# Nanobody mutants against a Mycobacteriaceae DUF3806 domain-containing protein

Target, the DUF3806 domain-containing protein: MAPGPTGPAWTGRSLRLPAPPTAEHAVELAQRAVDAAFNVDGIELDYSPSSLERVDVILEGFREPGSDAVAETVFVFGCYIGEVLVRNAGYEWVDTPTELARNLGPLTVRRTATTTHASPIWKAFKRVDNGDTDSVAYFYQVFAGQS

Starting nanobody, numbered sequentially: QVQLQESGGGLVQAGGSLRLSCAASGRMFSIYVFGWYRQAPGKEREFVATITKIGRTNYADSVKGRFTISRDNAKNTVYLQMNSLKPEDTAVYYCAAHIQWVGFDGEGDPDDVDYWGQGTQVTVSS

The two are predicted to dock like this:
């Protein structure tokens, strides 16, 4: 039996996202994180790599309620992380190939020069679930430094 | 896992004032948006006011200038000061909380509320 449907809460079927979790809508989902950060907590996010330090702080605050309770919000911050990679590090949004989707979810980024997929959305959930050891700023440094 | 407890309801004469309070307790202590809604007999629950963590407010047109929402973040408590009360303000008033950022757009859709209080009756006599 393949790994079951017990993947992260963000696998898409249980989430009420403000737009479909597709490559076409990924930028819109990322912008929802920018708007939410400003509207709720006054945090300005500008799609720069350094802004990911602020995202680490934001995701730390979600540990108390837990990723399941705020899964839609964690998802859109994952889209923000992905968009930072897209704008600054030569990645593109892709609808995750069917054979990878069980493990990576429906929406990933792929470096244009390679076939390697990364899952910034999954990383956002790990940051909430696991804490500092899954820093999203460090995740960016790793994936932006590879070619 | 969040519990909301309203207080301060009661009977008041038209033109009078009343102050509602709602305290959040339970596992979650970082309420990002508080709201007040109300429901008159035989009607649907309607938006009254919201306030964000940074103090941004939104009001239904029917209460603008008469009602003021405020919050005390240290106490996880939200307030509704109701002045110049009218008989049409008679309703059960509900405290509401949003713990998700992405579900809040400022329009006050009740379906976006994550947690509801039990309600407190406000009755305005003529």
């Amino acid at each position: 039996m393949a790994p079951g449907p017990t993947g992260p809460a963000w696998t898409g079927r249980s989430l009420r996202l403000p737009a479909p979790p597709t490559a076409e809508h990924a930028v819109e989902l990322a912008q929802r994180a920018v708007d939410a950060a400003f509207n709720v907590d006054g945090i300005e996010l500008d799609y720069s790599p350094s802004s990911l330090e602020r995202v680490d702080v934001i995701l730390e605050g979600f540990r108390e309620p837990g990723s399941d309770a705020v899964a839609e919000t964690v998802f859109v911050f994952g889209c923000y992380i992905g968009e930072v990679l897209v704008r600054n590090a030569g990645y593109e949004w892709v609808d995750t190939p069917t054979e990878l989707a069980r493990n990576l979810g429906p929406l990933t980024v792929r470096r244009t020069a390679t076939t390697t997929h990364a899952s910034p959305i999954w990383k956002a959930f790990k940051r909430v679930d696991n804490g500092d050891t899954d820093s999203v700023a460090y995740f960016y440094q790793v994936f932006a430094g590879q070619s | 896992q969040v519990q909301l407890q309203e207080s301060g309801g009661g009977l008041v004469q038209a033109g009078g004032s009343l102050r509602l309070s709602c305290a959040a307790s339970g596992r979650m202590f970082s309420i990002y948006v508080f709201g007040w809604y109300r429901q008159a007999p035989g009607k649907e629950r309607e938006f009254v006011a919201t306030i964000t963590k940074i103090g941004r407010t939104n009001y239904a047109d029917s209460v603008k200038g008469r009602f003021t929402i405020s919050r005390d973040n240290a106490k996880n408590t939200v307030y509704l000061q109701m002045n110049s009360l009218k008989p049409e303000d008679t309703a059960v008033y509900y405290c509401a909380a949003h713990i998700q950022w992405v579900g809040f757009d400022g329009e006050g859709d009740p379906d976006d509320v994550d947690y509801w209080g039990q309600g407190t009756q406000v009755t305005v006599s003529s």

All structures and binding outcomes here were predicted by computer, not measured.

## 1. Gln100→Leu

In the starting template, CDR3's Gln100 lay against target Val70 and Glu72 and hydrogen-bonded to Glu72 and Thr73. With leucine there, predicted binding went down. The mutant could not be placed reliably, perhaps because leucine's side chain cannot form those bonds.

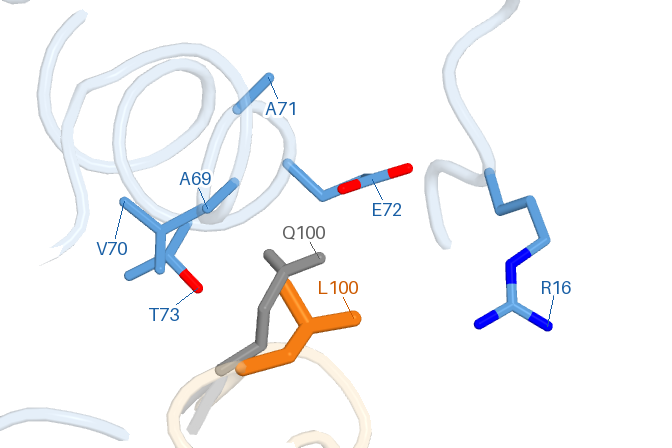
Gln100→Leu, with the old side chain gray, the new one orange, and target residues including Val70, Glu72 and Thr73 blue. Only one of the repeated predictions is pictured each time, with dashes for its possible hydrogen bonds; the discussion ignores those that don't recur across predictions.

## 2. Gln100→Asn/Trp101→Val

Next to Gln100 and its hydrogen bonds, Trp101 nestled among the target's helical residues Ala36, Ala37, Val40, Asp41, Ile58, Phe62, Thr73 and Phe77. The predicted verdict was a roughly equivalent binder, and the template stayed.

Asn100, also an amide, kept the hydrogen bonds, while Val101's packing shrank to target Val40. The pose shifted, bringing binder Arg27 against target Glu64 and binder Ile31 and Val33 against target Val40, which may have compensated.

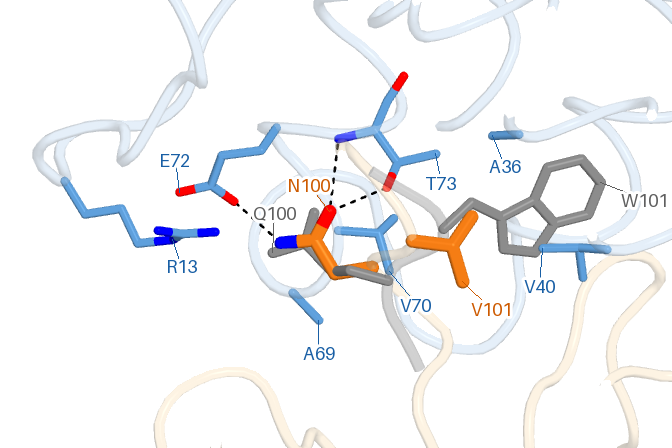
Gln100→Asn/Trp101→Val near target Val40, Glu72 and Thr73.

## 3. Lys53→Tyr/Trp101→Leu

Lys53 in CDR2 grazed target Asp41, and Trp101 occupied that largely hydrophobic pocket. The mutant showed a large loss in predicted affinity and had no dependable pose. Losing the indole ring was a plausible cause, though tyrosine's share was unknown.

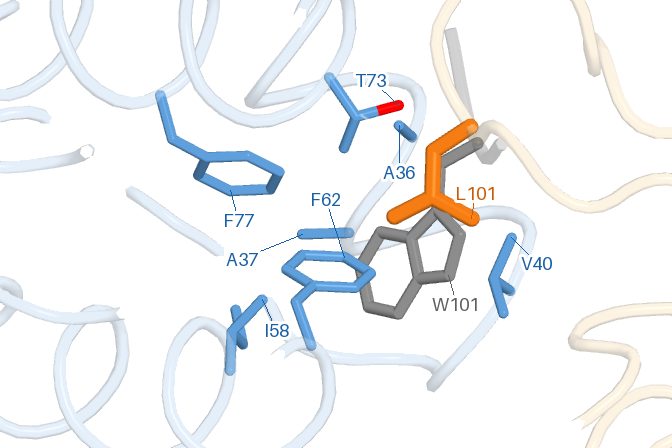
Trp101→Leu near target Val40, Ile58 and Phe62.

## 4. Ser30→Arg/Gly103→Phe

Ser30 in CDR1 brushed target Glu64, while Gly103 in CDR3 had no lasting contact. This mutant was predicted to perform better than the template and replaced it.

Phe103 rested against target Arg16 and Glu72, and binder Lys53 gained a salt bridge to target Asp41. Arg30 found no steady partner, so the ring's added packing seemed the likelier explanation, but neither mutation was tried alone.

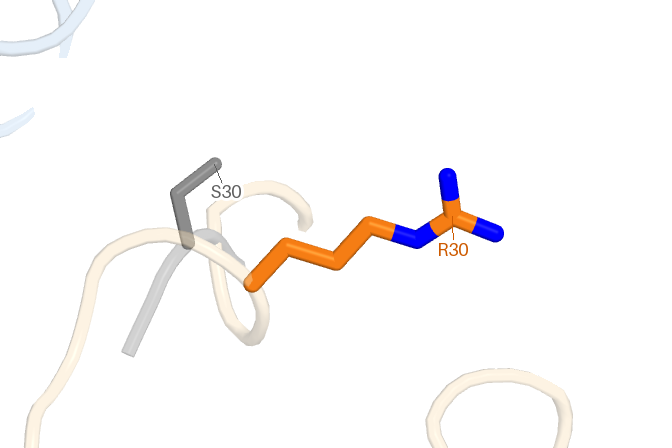
Ser30→Arg, with the old binder overlaid on the new pose and no target residue close enough to draw.

## 5. Trp101→Glu/Val102→Ser

Trp101 filled the pocket, while Val102 touched target Pro18, Glu72, Thr73 and Val76, its backbone bonding to Arg32 and Thr73. These mutations lowered predicted affinity sharply, leaving no reliable pose. Polar side chains probably suited these greasy surfaces poorly, and glutamate may also have repelled target Asp41.

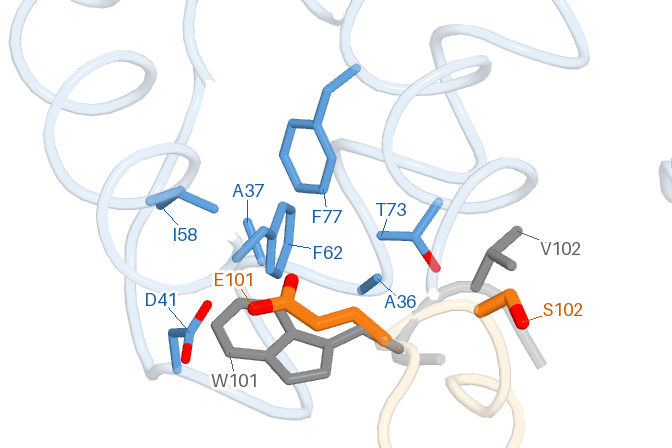
Trp101→Glu/Val102→Ser near target Asp41, Phe62 and Thr73.

## 6. Phe104→Arg/Asp112→Leu

In CDR3, Phe104 skimmed target Val40 and Asp112 skimmed target Arg16. With both replaced, predicted binding fell.

Arg104 lay against target Arg16, and Leu112 stayed marginal. Binder Phe103 lost its hold on target Arg16 and Glu72, which may have outweighed new CDR2 contacts with target Asn39 and Val40.

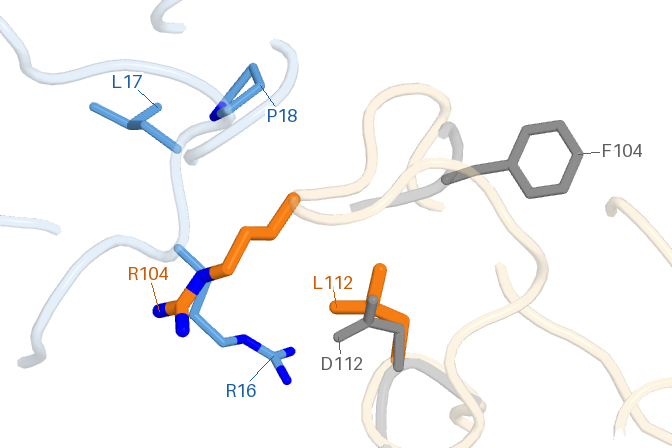
Phe104→Arg/Asp112→Leu near target Arg16, Leu17 and Pro18, with the old binder overlaid on the new pose.

## 7. Trp101→Leu/Val102→Ile

Trp101 sat in the pocket and Val102 on the target's Pro18 and Val76 patch. The computed verdict was a badly impaired binder.

Ile102 preserved valine's packing, but Leu101 reached only target Val40 and Phe62, and both backbone bonds to target Thr73 disappeared. An underfilled pocket probably contributed.

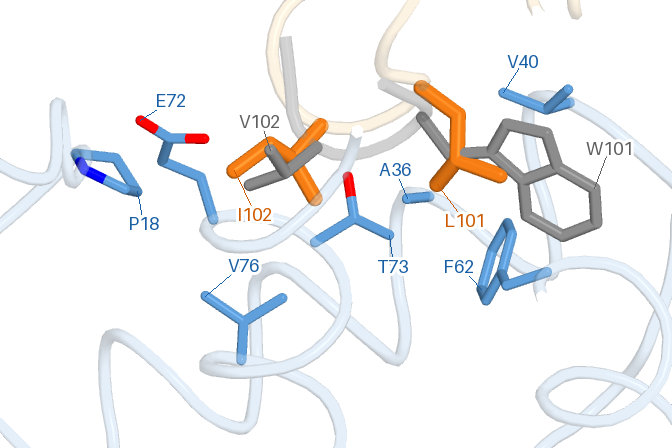
Trp101→Leu/Val102→Ile near target Pro18, Val40, Phe62 and Thr73.

## 8. Trp101→Tyr/Val102→Tyr

Besides their hydrophobic contacts, both original residues bonded to target Thr73 through their backbones. The mutant showed a steep loss in modelled affinity.

Tyr101 retained much of the pocket and hydrogen-bonded to target Asp41. Tyr102 reached target Arg16's backbone but lost valine's backbone bonds, and binder Phe103 lost its packing. Crowding at position 102 may therefore have mattered.

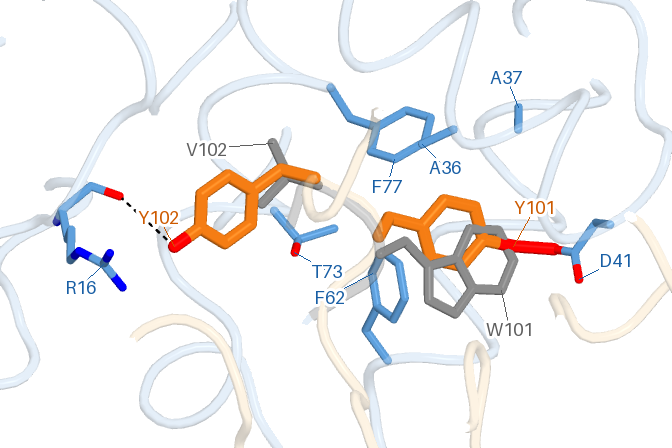
Trp101→Tyr/Val102→Tyr near target Arg16, Asp41 and Phe62.

## 9. Ile99→Leu

Ile99 in CDR3 leaned on target Pro65 and Val70. The mutant was predicted to outperform the template and was carried forward.

Leu99 touched the same residues, while binder Thr52 gained contact with target Val40. Moving the side chain's branch point may have eased the fit.

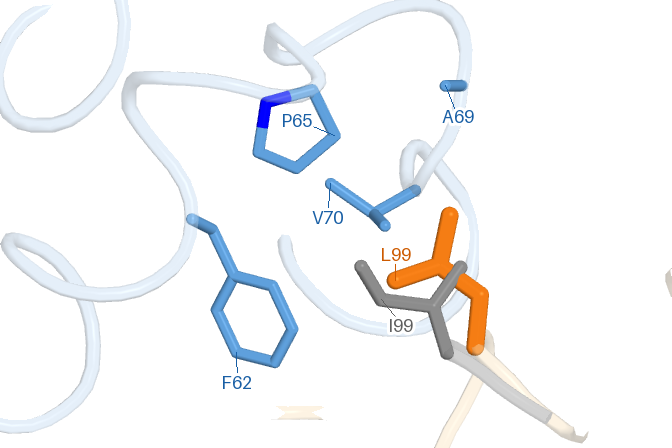
Ile99→Leu near target Phe62, Pro65 and Val70.

## 10. Met28→Thr/Arg56→Lys

Met28 in CDR1 touched target Glu64 and Pro65. Arg56 in CDR2 lay against target Phe38 and bonded to its backbone. Together the mutations raised predicted affinity, making this the template.

Thr28 kept methionine's partners, Lys56 only grazed target Phe38 and Asn39, and binder Ile54 picked up target Gly42. These contacts did not clearly explain the gain.

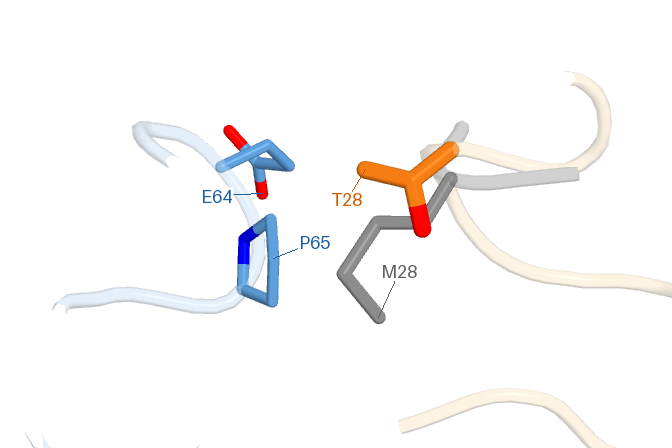
Met28→Thr beside target Glu64 and Pro65.

## 11. Gln100→Gly

Gln100 touched target Val70 and hydrogen-bonded to Glu72, Thr73 and the backbones of Ala69 and Thr73. With glycine substituted, predicted binding dropped steeply.

Gly100 scarcely reached target Thr73, and CDR2 lost contacts with target Val40 and Gly42. The amide's bonds apparently helped seat the wider interface.

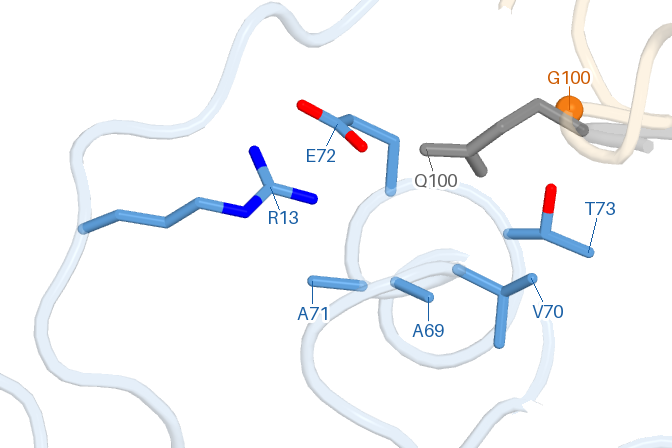
Gln100→Gly near target Ala69, Glu72 and Thr73.

## 12. Thr28→Arg/Gln100→Asp

Thr28 rested on target Glu64 and Pro65, while Gln100 bonded to target Ala69, Glu72 and Thr73. The predicted verdict was a much weaker binder.

Arg28 touched target Gly61 and formed a salt bridge with Glu64. Asp100 still bonded to target Thr73 but put a negative charge beside Glu72. That repulsion could explain the contrast with the similarly sized, neutral asparagine, although both came with other mutations.

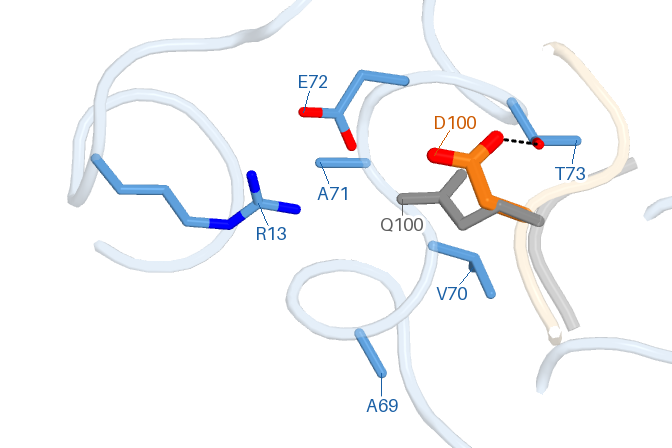
Gln100→Asp near target Glu72 and Thr73.

## 13. Ile54→Val/Gln100→Gly

Ile54 in CDR2 touched target Asp41 and Gly42 and shared a backbone hydrogen bond with Val40, while Gln100 held the target helix around Thr73. Predicted affinity showed a large loss relative to the template.

Val54 kept only target Asp41, and Gly100 made little contact. Glycine alone had been costly enough that valine's effect could not be judged.

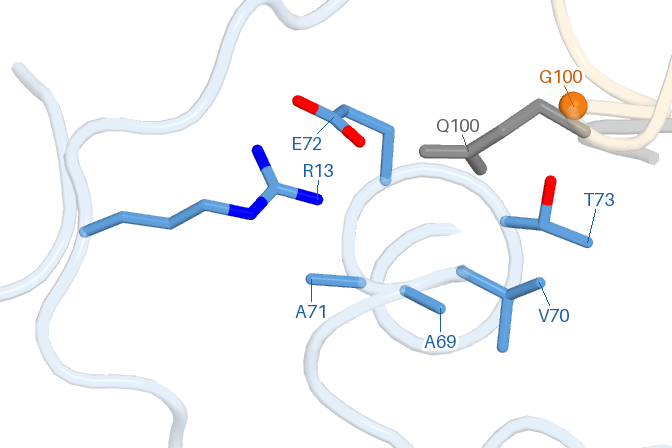
Gln100→Gly near target Val70, Glu72 and Thr73.

## 14. Trp101→Leu

Trp101 contacted target Ala36, Ala37, Val40, Asp41, Ile58 and Phe62. In the predictions, this mutant performed far worse than the template.

Leu101 kept the backbone bond to target Thr73, but its side chain met only Val40, suggesting that lost packing was responsible. The still smaller valine had been tolerated in mutant 2, but on an earlier template, alongside Asn100 and in a shifted pose.

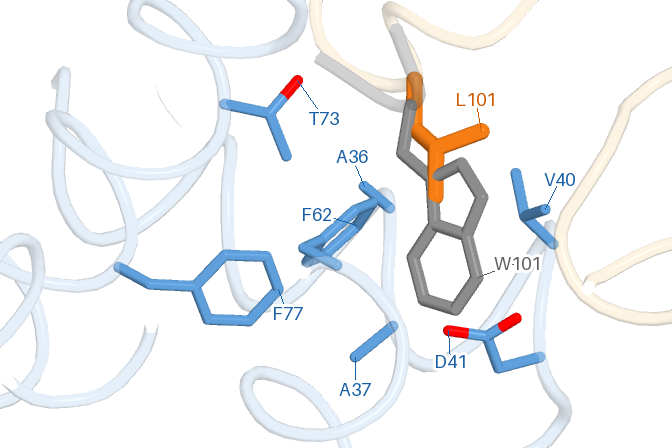
Trp101→Leu near target Ala36, Val40 and Phe62.

## 15. Gln100→Gly/Phe103→Gly

Gln100 bonded to target Ala69, Glu72 and Thr73, and Phe103 covered target Arg16 and Glu72. Removing both side chains greatly lowered predicted affinity.

The glycines made only glancing contacts, and binder Val102 lost its backbone bond to target Arg32. The missing amide could have accounted for a large drop by itself, leaving the ring's contribution unresolved.

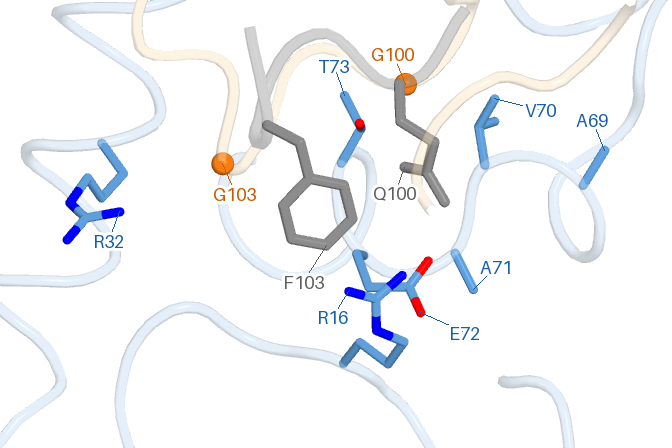
Gln100→Gly/Phe103→Gly near target Arg16, Arg32, Glu72 and Thr73.

## The best design and what the target wants

Mutant 10 was the best overall. It carried Met28→Thr/Ser30→Arg/Arg56→Lys/Ile99→Leu/Gly103→Phe and was predicted to bind far better than the start, with a confidently modelled interface.

Final sequence: QVQLQESGGGLVQAGGSLRLSCAASGRTFRIYVFGWYRQAPGKEREFVATITKIGKTNYADSVKGRFTISRDNAKNTVYLQMNSLKPEDTAVYYCAAHLQWVFFDGEGDPDDVDYWGQGTQVTVSS

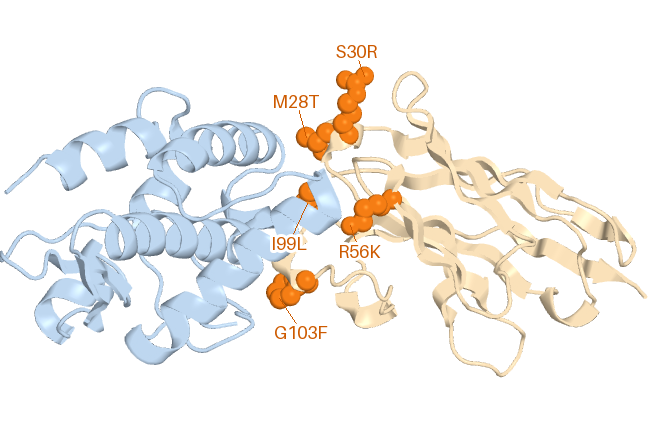
The final complex, with the target pale blue, the binder pale orange and side chains that differ from the start as orange spheres.

The predictions favored an interface carried by binder residues 99 to 103. Leucine was preferred at 99, against target Pro65 and Val70, and a neutral amide at 100, bonding to target Glu72 and Thr73. Tryptophan at 101 filled the helical pocket, and compact valine at 102 covered target Pro18 and Val76 while keeping its backbone bonds. Phenylalanine at 103 looked useful, though its gain came together with Arg30. Around this core, binder Arg27 and Lys53 paired with the target's acidic Glu64 and Asp41, and the CDR2 backbone bonded to target Val40.

The predictions disfavored glycine or leucine at binder position 100 and leucine at 101. On the less direct evidence of paired mutations, they also argued against acids at 100 or 101, serine or tyrosine at 102, and changes that pulled Phe103 off the target.